A nanobody against a rosid glutathione transferase

A leucine at the junction of a loop and a helix marked the site on this target, a glutathione transferase from rosids. Nearby lay prolines, histidines and several charged side chains. The binder was a 116-residue nanobody, numbered sequentially along its chain rather than by an antibody scheme. All structures and binding effects here were computed, and only experiments could confirm them.

Target sequence: MPMPNENPTSNTVVFTCFENCPQESRAIARYYATKYADRGANLLGTTLEERAIVDQWLEVEAHNFNELVYNLVLQLVIFPRMGQPGDLKLVHNCEQKLEKVFDIYEKRLSKTKYLAGDYFTLADLSHLPAIRYLVNDAGLGHLVTDREKVNAWWEDISSRPAWKKLMKLAGY

Starting nanobody: QVQLVESGGGLVQPGGRLRLSCAASGFTGDPLIIQWYRQSPGTERELVAAIYAANGGTDYGDSVKGRFTISRDNAKTTVYLEMNSLKPEDTATYYCSALYSNRRYWGRGTQVTVSS

The predicted pose of the binder on its target:
């Protein structure tokens, strides 16, 4: 049963959307981030240019990050536990691609504090469920911790109270 | 501390066989997966074989399927790679790797050379 808080903020609502419905959540999360903008941080960017940058990084997350992590969890954890071997070629390909993605993130985060700029946005927030699976389920946390800027970024975004509260409610 | 030590490499003629061993120590629980990789000079590492701790299931790279077999001893301290019908293309440094406790561990490697 969802845990109602006193007054939801855009951060809280958007975090819940991403944890519960990661693939379909981007449109829903954008709607709620807009609807509750006066109750929390602006997750979408202020100017048209800033919003376009957030949108670009959301596409990167959806197509270059989340898919790789989902496949790794399936092949390294889920399928073997169900008595099926993983697809070794897919694991190798996804790990290679994910290493390259994190190298790109390392370069970006050496220039800006967050993916879309100097403020926390939906672009950063969208990565929280996927990196949690990578670290907690797939055993690949070293991909994050071996990269100084990526690791600092992960520690920053995963330490946010709204995310920690959601993790406690989910039993983590 | 956690260590992976490979042995069993060497020089072998085409069509020959070798058995590589990976001795694992310092693990207080099961790794998620134990794998063999290989790398020739000037190339990226290639994943060769894997064995999953959860069910003992195995998988192989396309270039070695049917020729190589990964296995693990009953005490779960050693992982083997049986290599049959060796080809010059199998010449590489072979590395044992394990995913354990949110880290990927590597051995130092053992050289396999397939040459007339």
């Amino acid at each position: 049963m969802p845990m109602p808080n006193e007054n939801p903020t855009s951060n809280t609502v958007v975090f819940t959307c991403f944890e519960n419905c990661p693939q379909e959540s981007r449109a829903i999360a954008r709607y709620y981030a807009t609807k509750y903008a006066d109750r929390g941080a602006n997750l979408l960017g202020t100017t048209l240019e800033e919003r376009a940058i957030v949108d670009q990084w959301l596409e990167v997350e959806a197509h270059n990050f989340n898919e790789l992590v989902y496949n790794l969890v399936l092949q390294l954890v889920i399928f073997p536990r169900m008595g099926q071997p993983g697809d070794l070629k897919l694991v190798h390909n996804c790990e290679q691609k994910l290493e390259k993605v994190f190298d790109i993130y390392e370069k970006r985060l050496s220039k800006t504090k967050y993916l879309a700029g100097d403020y926390f946005t939906l672009a950063d927030l969208s990565h929280l469920p996927a990196i949690r699976y990578l670290v907690n389920d797939a055993g690949l946390g070293h991909l994050v911790t071996d990269r100084e800027k990526v690791n600092a970024w992960w520690e920053d975004i995963s330490s946010r109270p709204a995310w920690k509260k959601l993790m406690k409610l989910a039993g983590y | 501390q956690v260590q992976l030590v490979e042995s069993g490499g060497g020089l072998v003629q085409p069509g020959g066989r070798l058995r590589l061993s990976c001795a694992a120590s310092g693990f207080t629980g099961d790794p998620l997966i134990i794998q063999w990789y290989r790398q020739s000079p000037g190339t990226e590492r290639e994943l060769v074989a894997a064995i999953y701790a959860a069910n003992g299931g195995t998988d192989y790279g396309d270039s070695v399927k049917g020729r190589f077999t990964i296995s693990r001893d009953n005490a779960k301290t050693t992982v083997y790679l049986e290599m049959n019908s060796l080809k010059p293309e199998d010449t590489a440094t072979y590395y044992c790797s394990a995913l354990y406790s949110n880290r990927r561990y590597w051995g130092r490697g053992t050289q396999v050379t397939v040459s007339s």

In the starting model, which was the first working design, the binder's CDR2 lay along target P80 and P85 through L88. CDR3 met the target between V135 and H142 and reached E95, while framework residues contacted target L88, K89, H92 and Q96.

The first variant combined L32Y and I33A in CDR1, and its predicted binding was inferior to that of the working design. Binder L32 had rested against target A138, and I33 against target L76. The variant could not be docked reliably. Crowding by tyrosine or lost packing from alanine might each have been responsible.

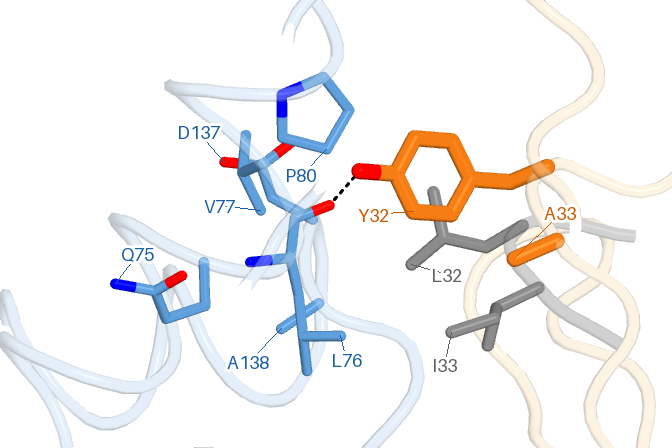
L32Y and I33A near target L76 and A138, with old side chains in gray, new ones in orange and target residues in blue. Throughout, dashed lines are the polar contacts of just the one model drawn; some don't hold up in repeat predictions, and the text doesn't count them.

Once R103P and R104K were introduced in CDR3, the modelled interaction weakened. Binder R103 had only grazed target G139 and H142, whereas R104 had formed a salt bridge with target E95 and leaned on H142. No dependable pose emerged. Lysine keeps the charge, so proline's restriction of the backbone was a plausible but untested cause.

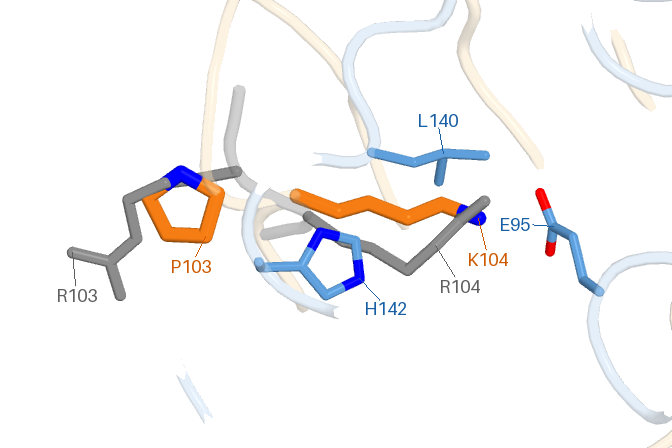
R103P and R104K near target E95, L140 and H142.

The binder bearing I51Y in CDR2 was predicted to stick less well than the working design. I51 had made no consistent contact with the target, and the variant's placement was uncertain, so the contacts offered no explanation.

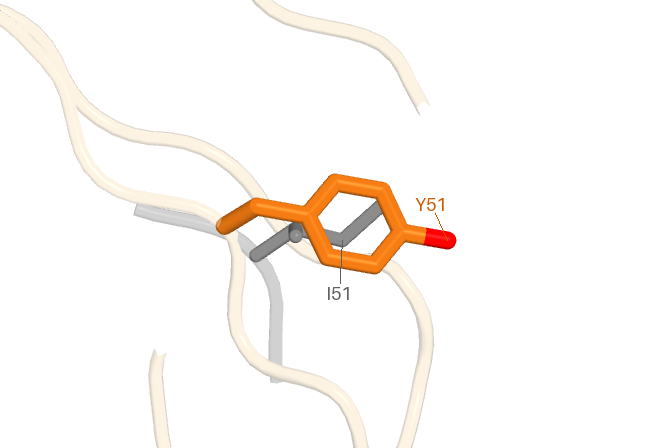
I51Y, with no target residue close enough to be drawn.

The effect of D59I, also in CDR2, was a reduction in predicted binding. Binder D59 sat near the like charge of target D87, but it also packed against target L88 and hydrogen-bonded to its backbone. Isoleucine gave no reliable pose. Its side chain cannot accept a hydrogen bond, which suggested that this bond was worth more than relief from the repulsion.

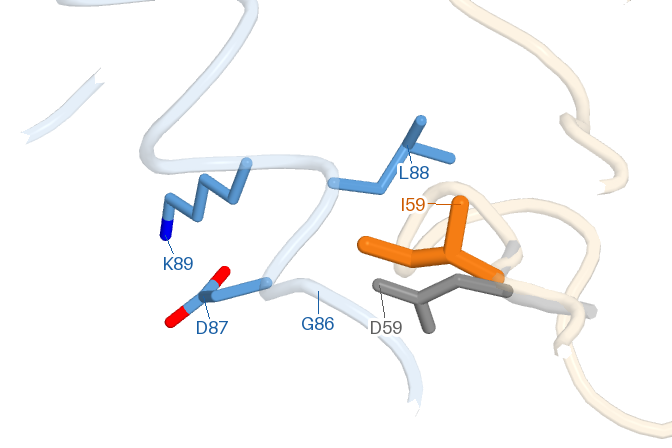
D59I beside target D87, L88 and K89.

The variant with L32I in CDR1 and R104E in CDR3 was computed to bind worse. Binder L32 had touched target A138, and R104 had paired with target E95. The new contacts could not be established. Glutamate would face E95 with the same charge, a likely penalty, although the two substitutions were not separated.

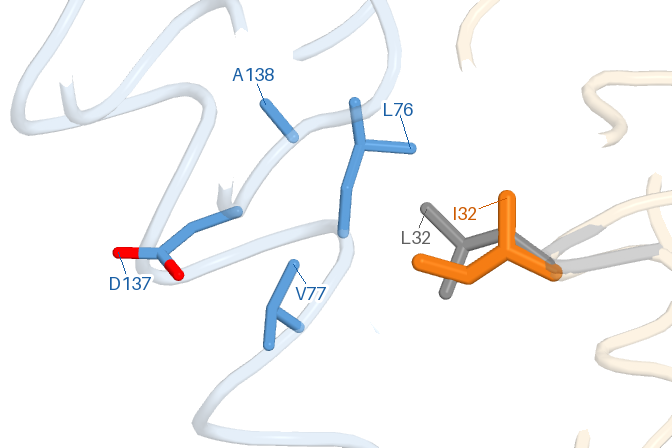
L32I near target L76, V77, D137 and A138.

With A50N in CDR2, the predicted interaction weakened. Binder A50 had just brushed target L88, and the variant found no convincing placement. A larger, polar amide may have been a poor neighbour for that leucine.

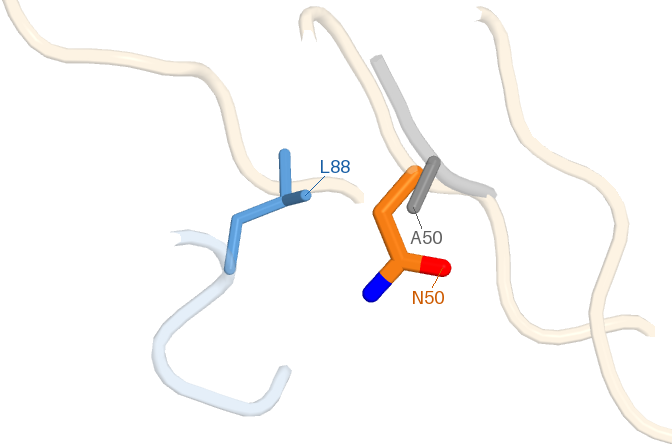
A50N beside target L88.

The binder bearing Y52P in CDR2 was predicted to stick far better. Y52 had lain against target P80, P85 and G86, with a hydrogen bond to the G86 backbone. Proline packed against target L88 instead, and the binder shifted. Binder Y37 gained packing and a hydrogen bond with target H92, and binder D59 bonded to the target K89 backbone. Three binder contacts disappeared: E44 with target Q96, L47 with L88, and the N55 hydrogen bond to P80. Removing the aromatic ring may have allowed a better overall seating. Y52P entered the working design.

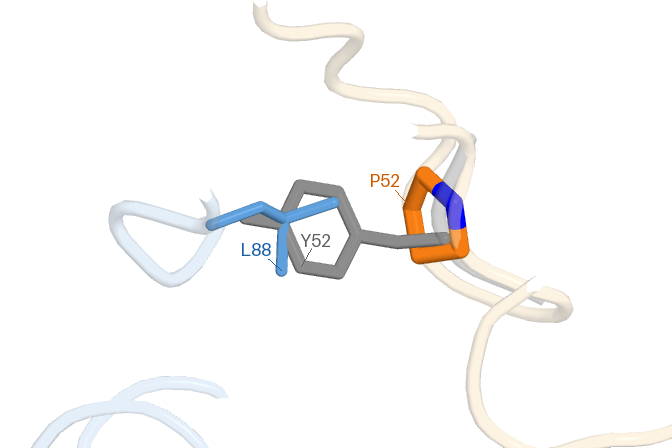
Y52P beside target L88.

Adding I34M in CDR1 and P52R in CDR2 improved computed binding. Neither residue at position 34 contacted the target steadily. R52 exchanged proline's contact with target L88 for packing against target L76 and P80 and a hydrogen bond to the L76 backbone. Arginine's long, flexible stem and polar tip seemed suited to nonpolar side chains beside an available carbonyl, though M34 could have contributed indirectly. Both were kept.

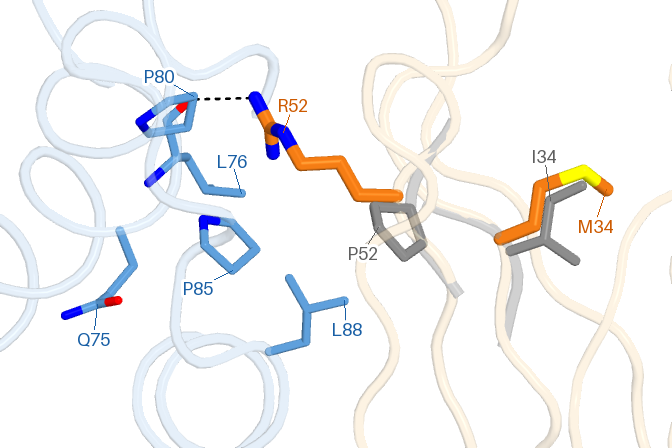
P52R and I34M, with target L76, P80, P85 and L88.

The variant carrying D59E and R104Q proved far inferior in predicted binding. Binder D59 had bonded to the backbone of target L88 and K89, and R104 had bridged to target E95. No trustworthy pose remained. Lengthening the acid and neutralizing the base put contacts at risk in two separate places.

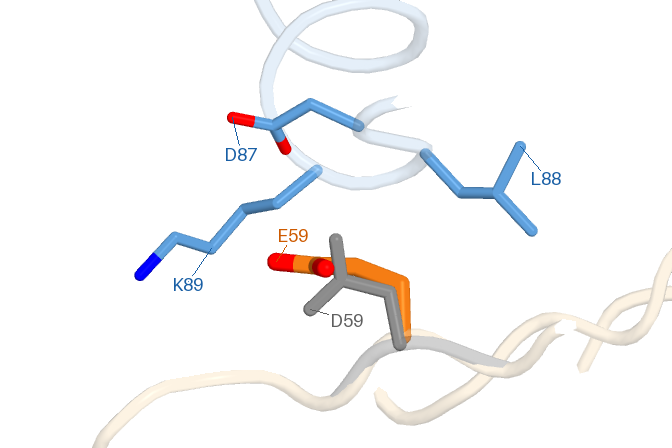
D59E near target D87, L88 and K89.

Once T58I in CDR2 and L99I in CDR3 were introduced, the modelled interaction strengthened. Position 58 skimmed target L88 both before and after. I99 retained leucine's packing on target L140 and added H142, while binder D59 lost its bond to the target K89 backbone. Isoleucine's different branching may have fitted this patch better, but neither substitution was tested alone. Both joined the working design.

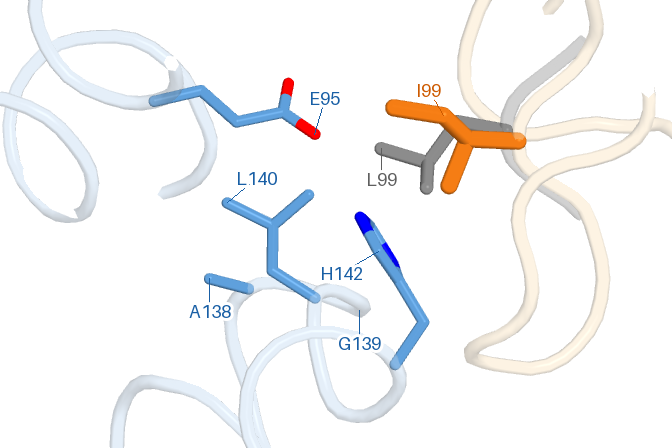
L99I near target L140 and H142.

The binder bearing I58K and R104K was expected to stick about as well as the working design. K58 stayed at the fringe of target L88, and K104 preserved both the salt bridge to target E95 and the packing on H142. Either positive side chain apparently served at 104, which cast further suspicion on proline in the earlier R103P pairing. The working design stayed unchanged.

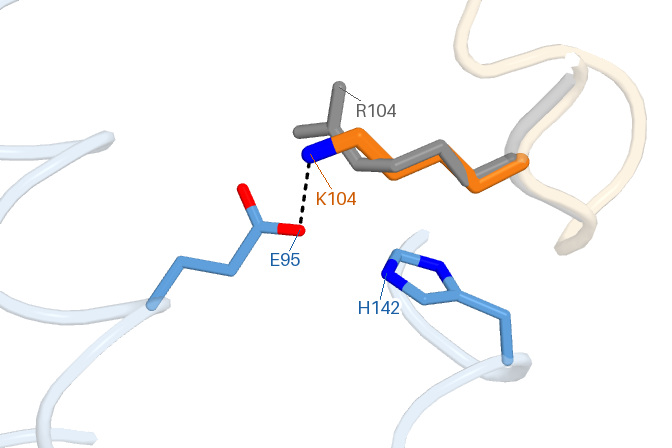
R104K beside target E95 and H142.

The effect of G57I in CDR2 was a drop in predicted binding. Glycine had lightly touched target P85 and L88. Isoleucine packed on P85, and binder D59 regained its bond to the target K89 backbone, but binder N55 lost its own P85 contact. The branched side chain may have displaced its neighbour or strained a turn that suited glycine.

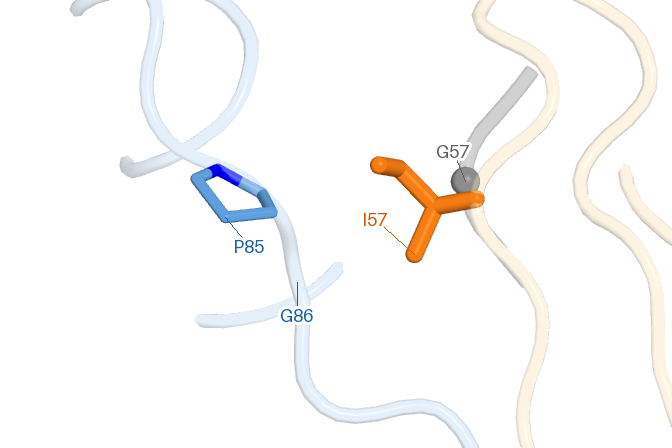
G57I beside target P85 and G86.

The variant combining I51Y and N55T in CDR2 showed superior computed binding. Y51, like isoleucine, made only glancing contact with target L88. T55 packed against both target P80 and P85, where asparagine had reached only P85. Threonine's methyl group plausibly suited the proline rings. I51Y alone had fared worse in the starting design, but the background had since changed, so the credit remained uncertain. Both were carried forward.

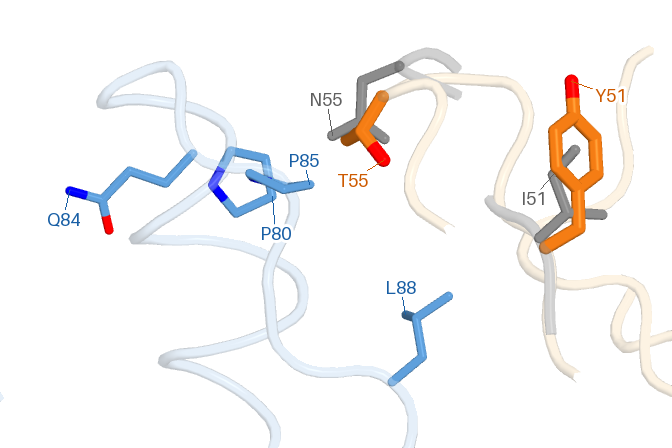
N55T and I51Y, with target P80, P85 and L88.

With I33R in CDR1 and D59E in CDR2, the predicted interaction weakened greatly. Binder I33 had lain at the edge of target L76, L88 and V91, and D59 had held the target L88 backbone. The variant could not be placed with confidence. A charge among those nonpolar residues, the longer acid, or both could have been the cause.

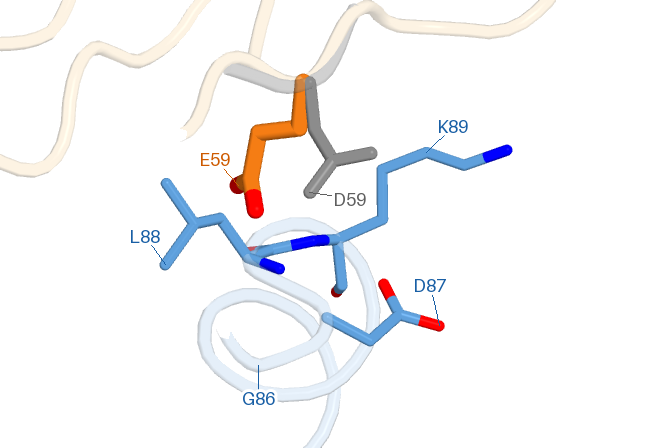
D59E next to target G86, D87, L88 and K89.

The binder bearing D59E and the CDR3 substitution N102T was predicted to stick far worse. E59 kept the hydrogen bond to target L88 and remained near D87, but no longer packed on K89. N102 had hydrogen-bonded to the backbone of target V135, L140 and G141. T102 had only backbone-to-backbone bonds, with target G141 and H142, probably because threonine lacks the amide's reach and bonding groups. Binder Y37 lost its bond to target H92, and binder L47 left K89 and H92. New contacts from binder L32, I33 and R45 evidently did not compensate.

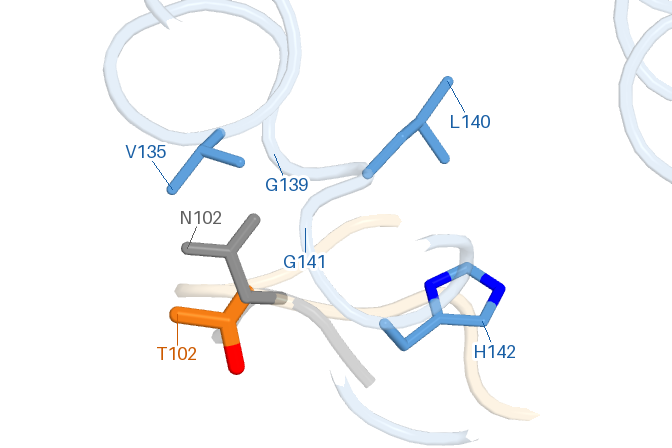
N102T near target V135 and G139 through H142.

The effect of L32P in CDR1 with R52M in CDR2 was a large reduction in modelled binding. Binder L32 had packed on target G139, whereas proline made no steady contact. M52 packed against target L76, P80 and L88 but lacked arginine's hydrogen bond to the L76 backbone. Binder I99 also lost contact with target L140 and H142. The missing bond and a reshaped CDR1 were both possible causes.

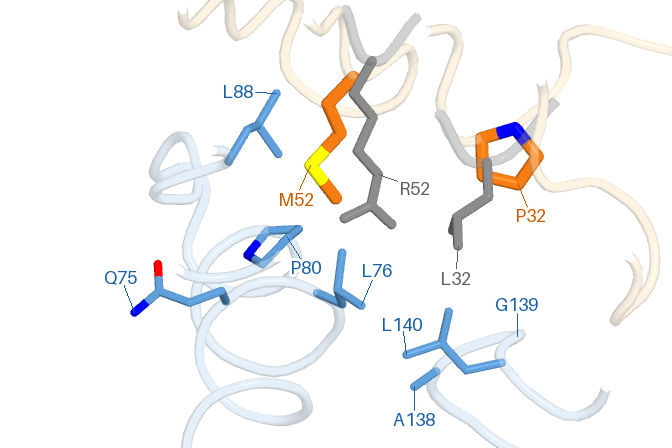
R52M and L32P, with target L76, P80, L88 and G139.

The best design overall carried I34M, I51Y, Y52R, N55T, T58I and L99I. Its interface was modelled with confidence, and its predicted binding was far better than that of the starting nanobody.

Final nanobody: QVQLVESGGGLVQPGGRLRLSCAASGFTGDPLIMQWYRQSPGTERELVAAYRAATGGIDYGDSVKGRFTISRDNAKTTVYLEMNSLKPEDTATYYCSAIYSNRRYWGRGTQVTVSS

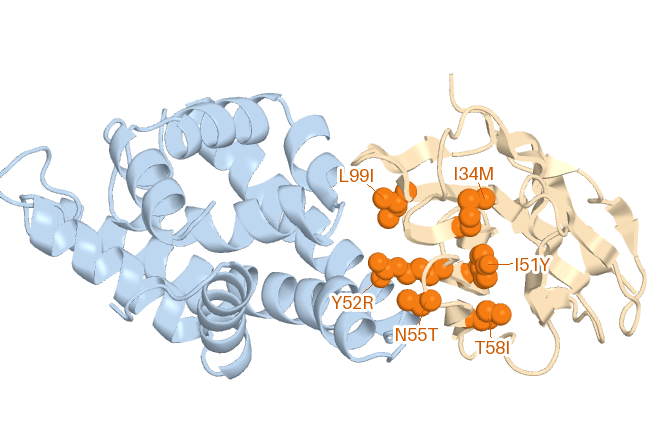
The whole final complex, with the target pale blue, the binder pale orange and side chains that differ from the start as orange spheres.

The predictions favored a binder that combined nonpolar packing with hydrogen bonds to the target's backbone. In CDR2, this meant small A50 against target L88, long R52 reaching the L76 backbone, T55 against P80 and P85, and short, acidic D59 at the L88 backbone. In CDR3, it meant nonpolar I99 against target L140 and H142, the N102 amide among the backbone groups of V135, L140 and G141, and arginine or lysine at 104 facing E95. Binder L32 rested on target G139. From the framework, Y37 and L47 met target H92, E44 met Q96 and K100, and D62 paired with K89.

The predictions disfavored tyrosine at binder position 52 relative to proline, as well as asparagine at 50 and isoleucine at 57 or 59. Glutamate at 59, loss of the positive charge at 104, proline at 103, threonine at 102, methionine at 52 and changes at 32 or 33 also accompanied weaker predicted binding, but only in pairs, which left their individual costs unresolved.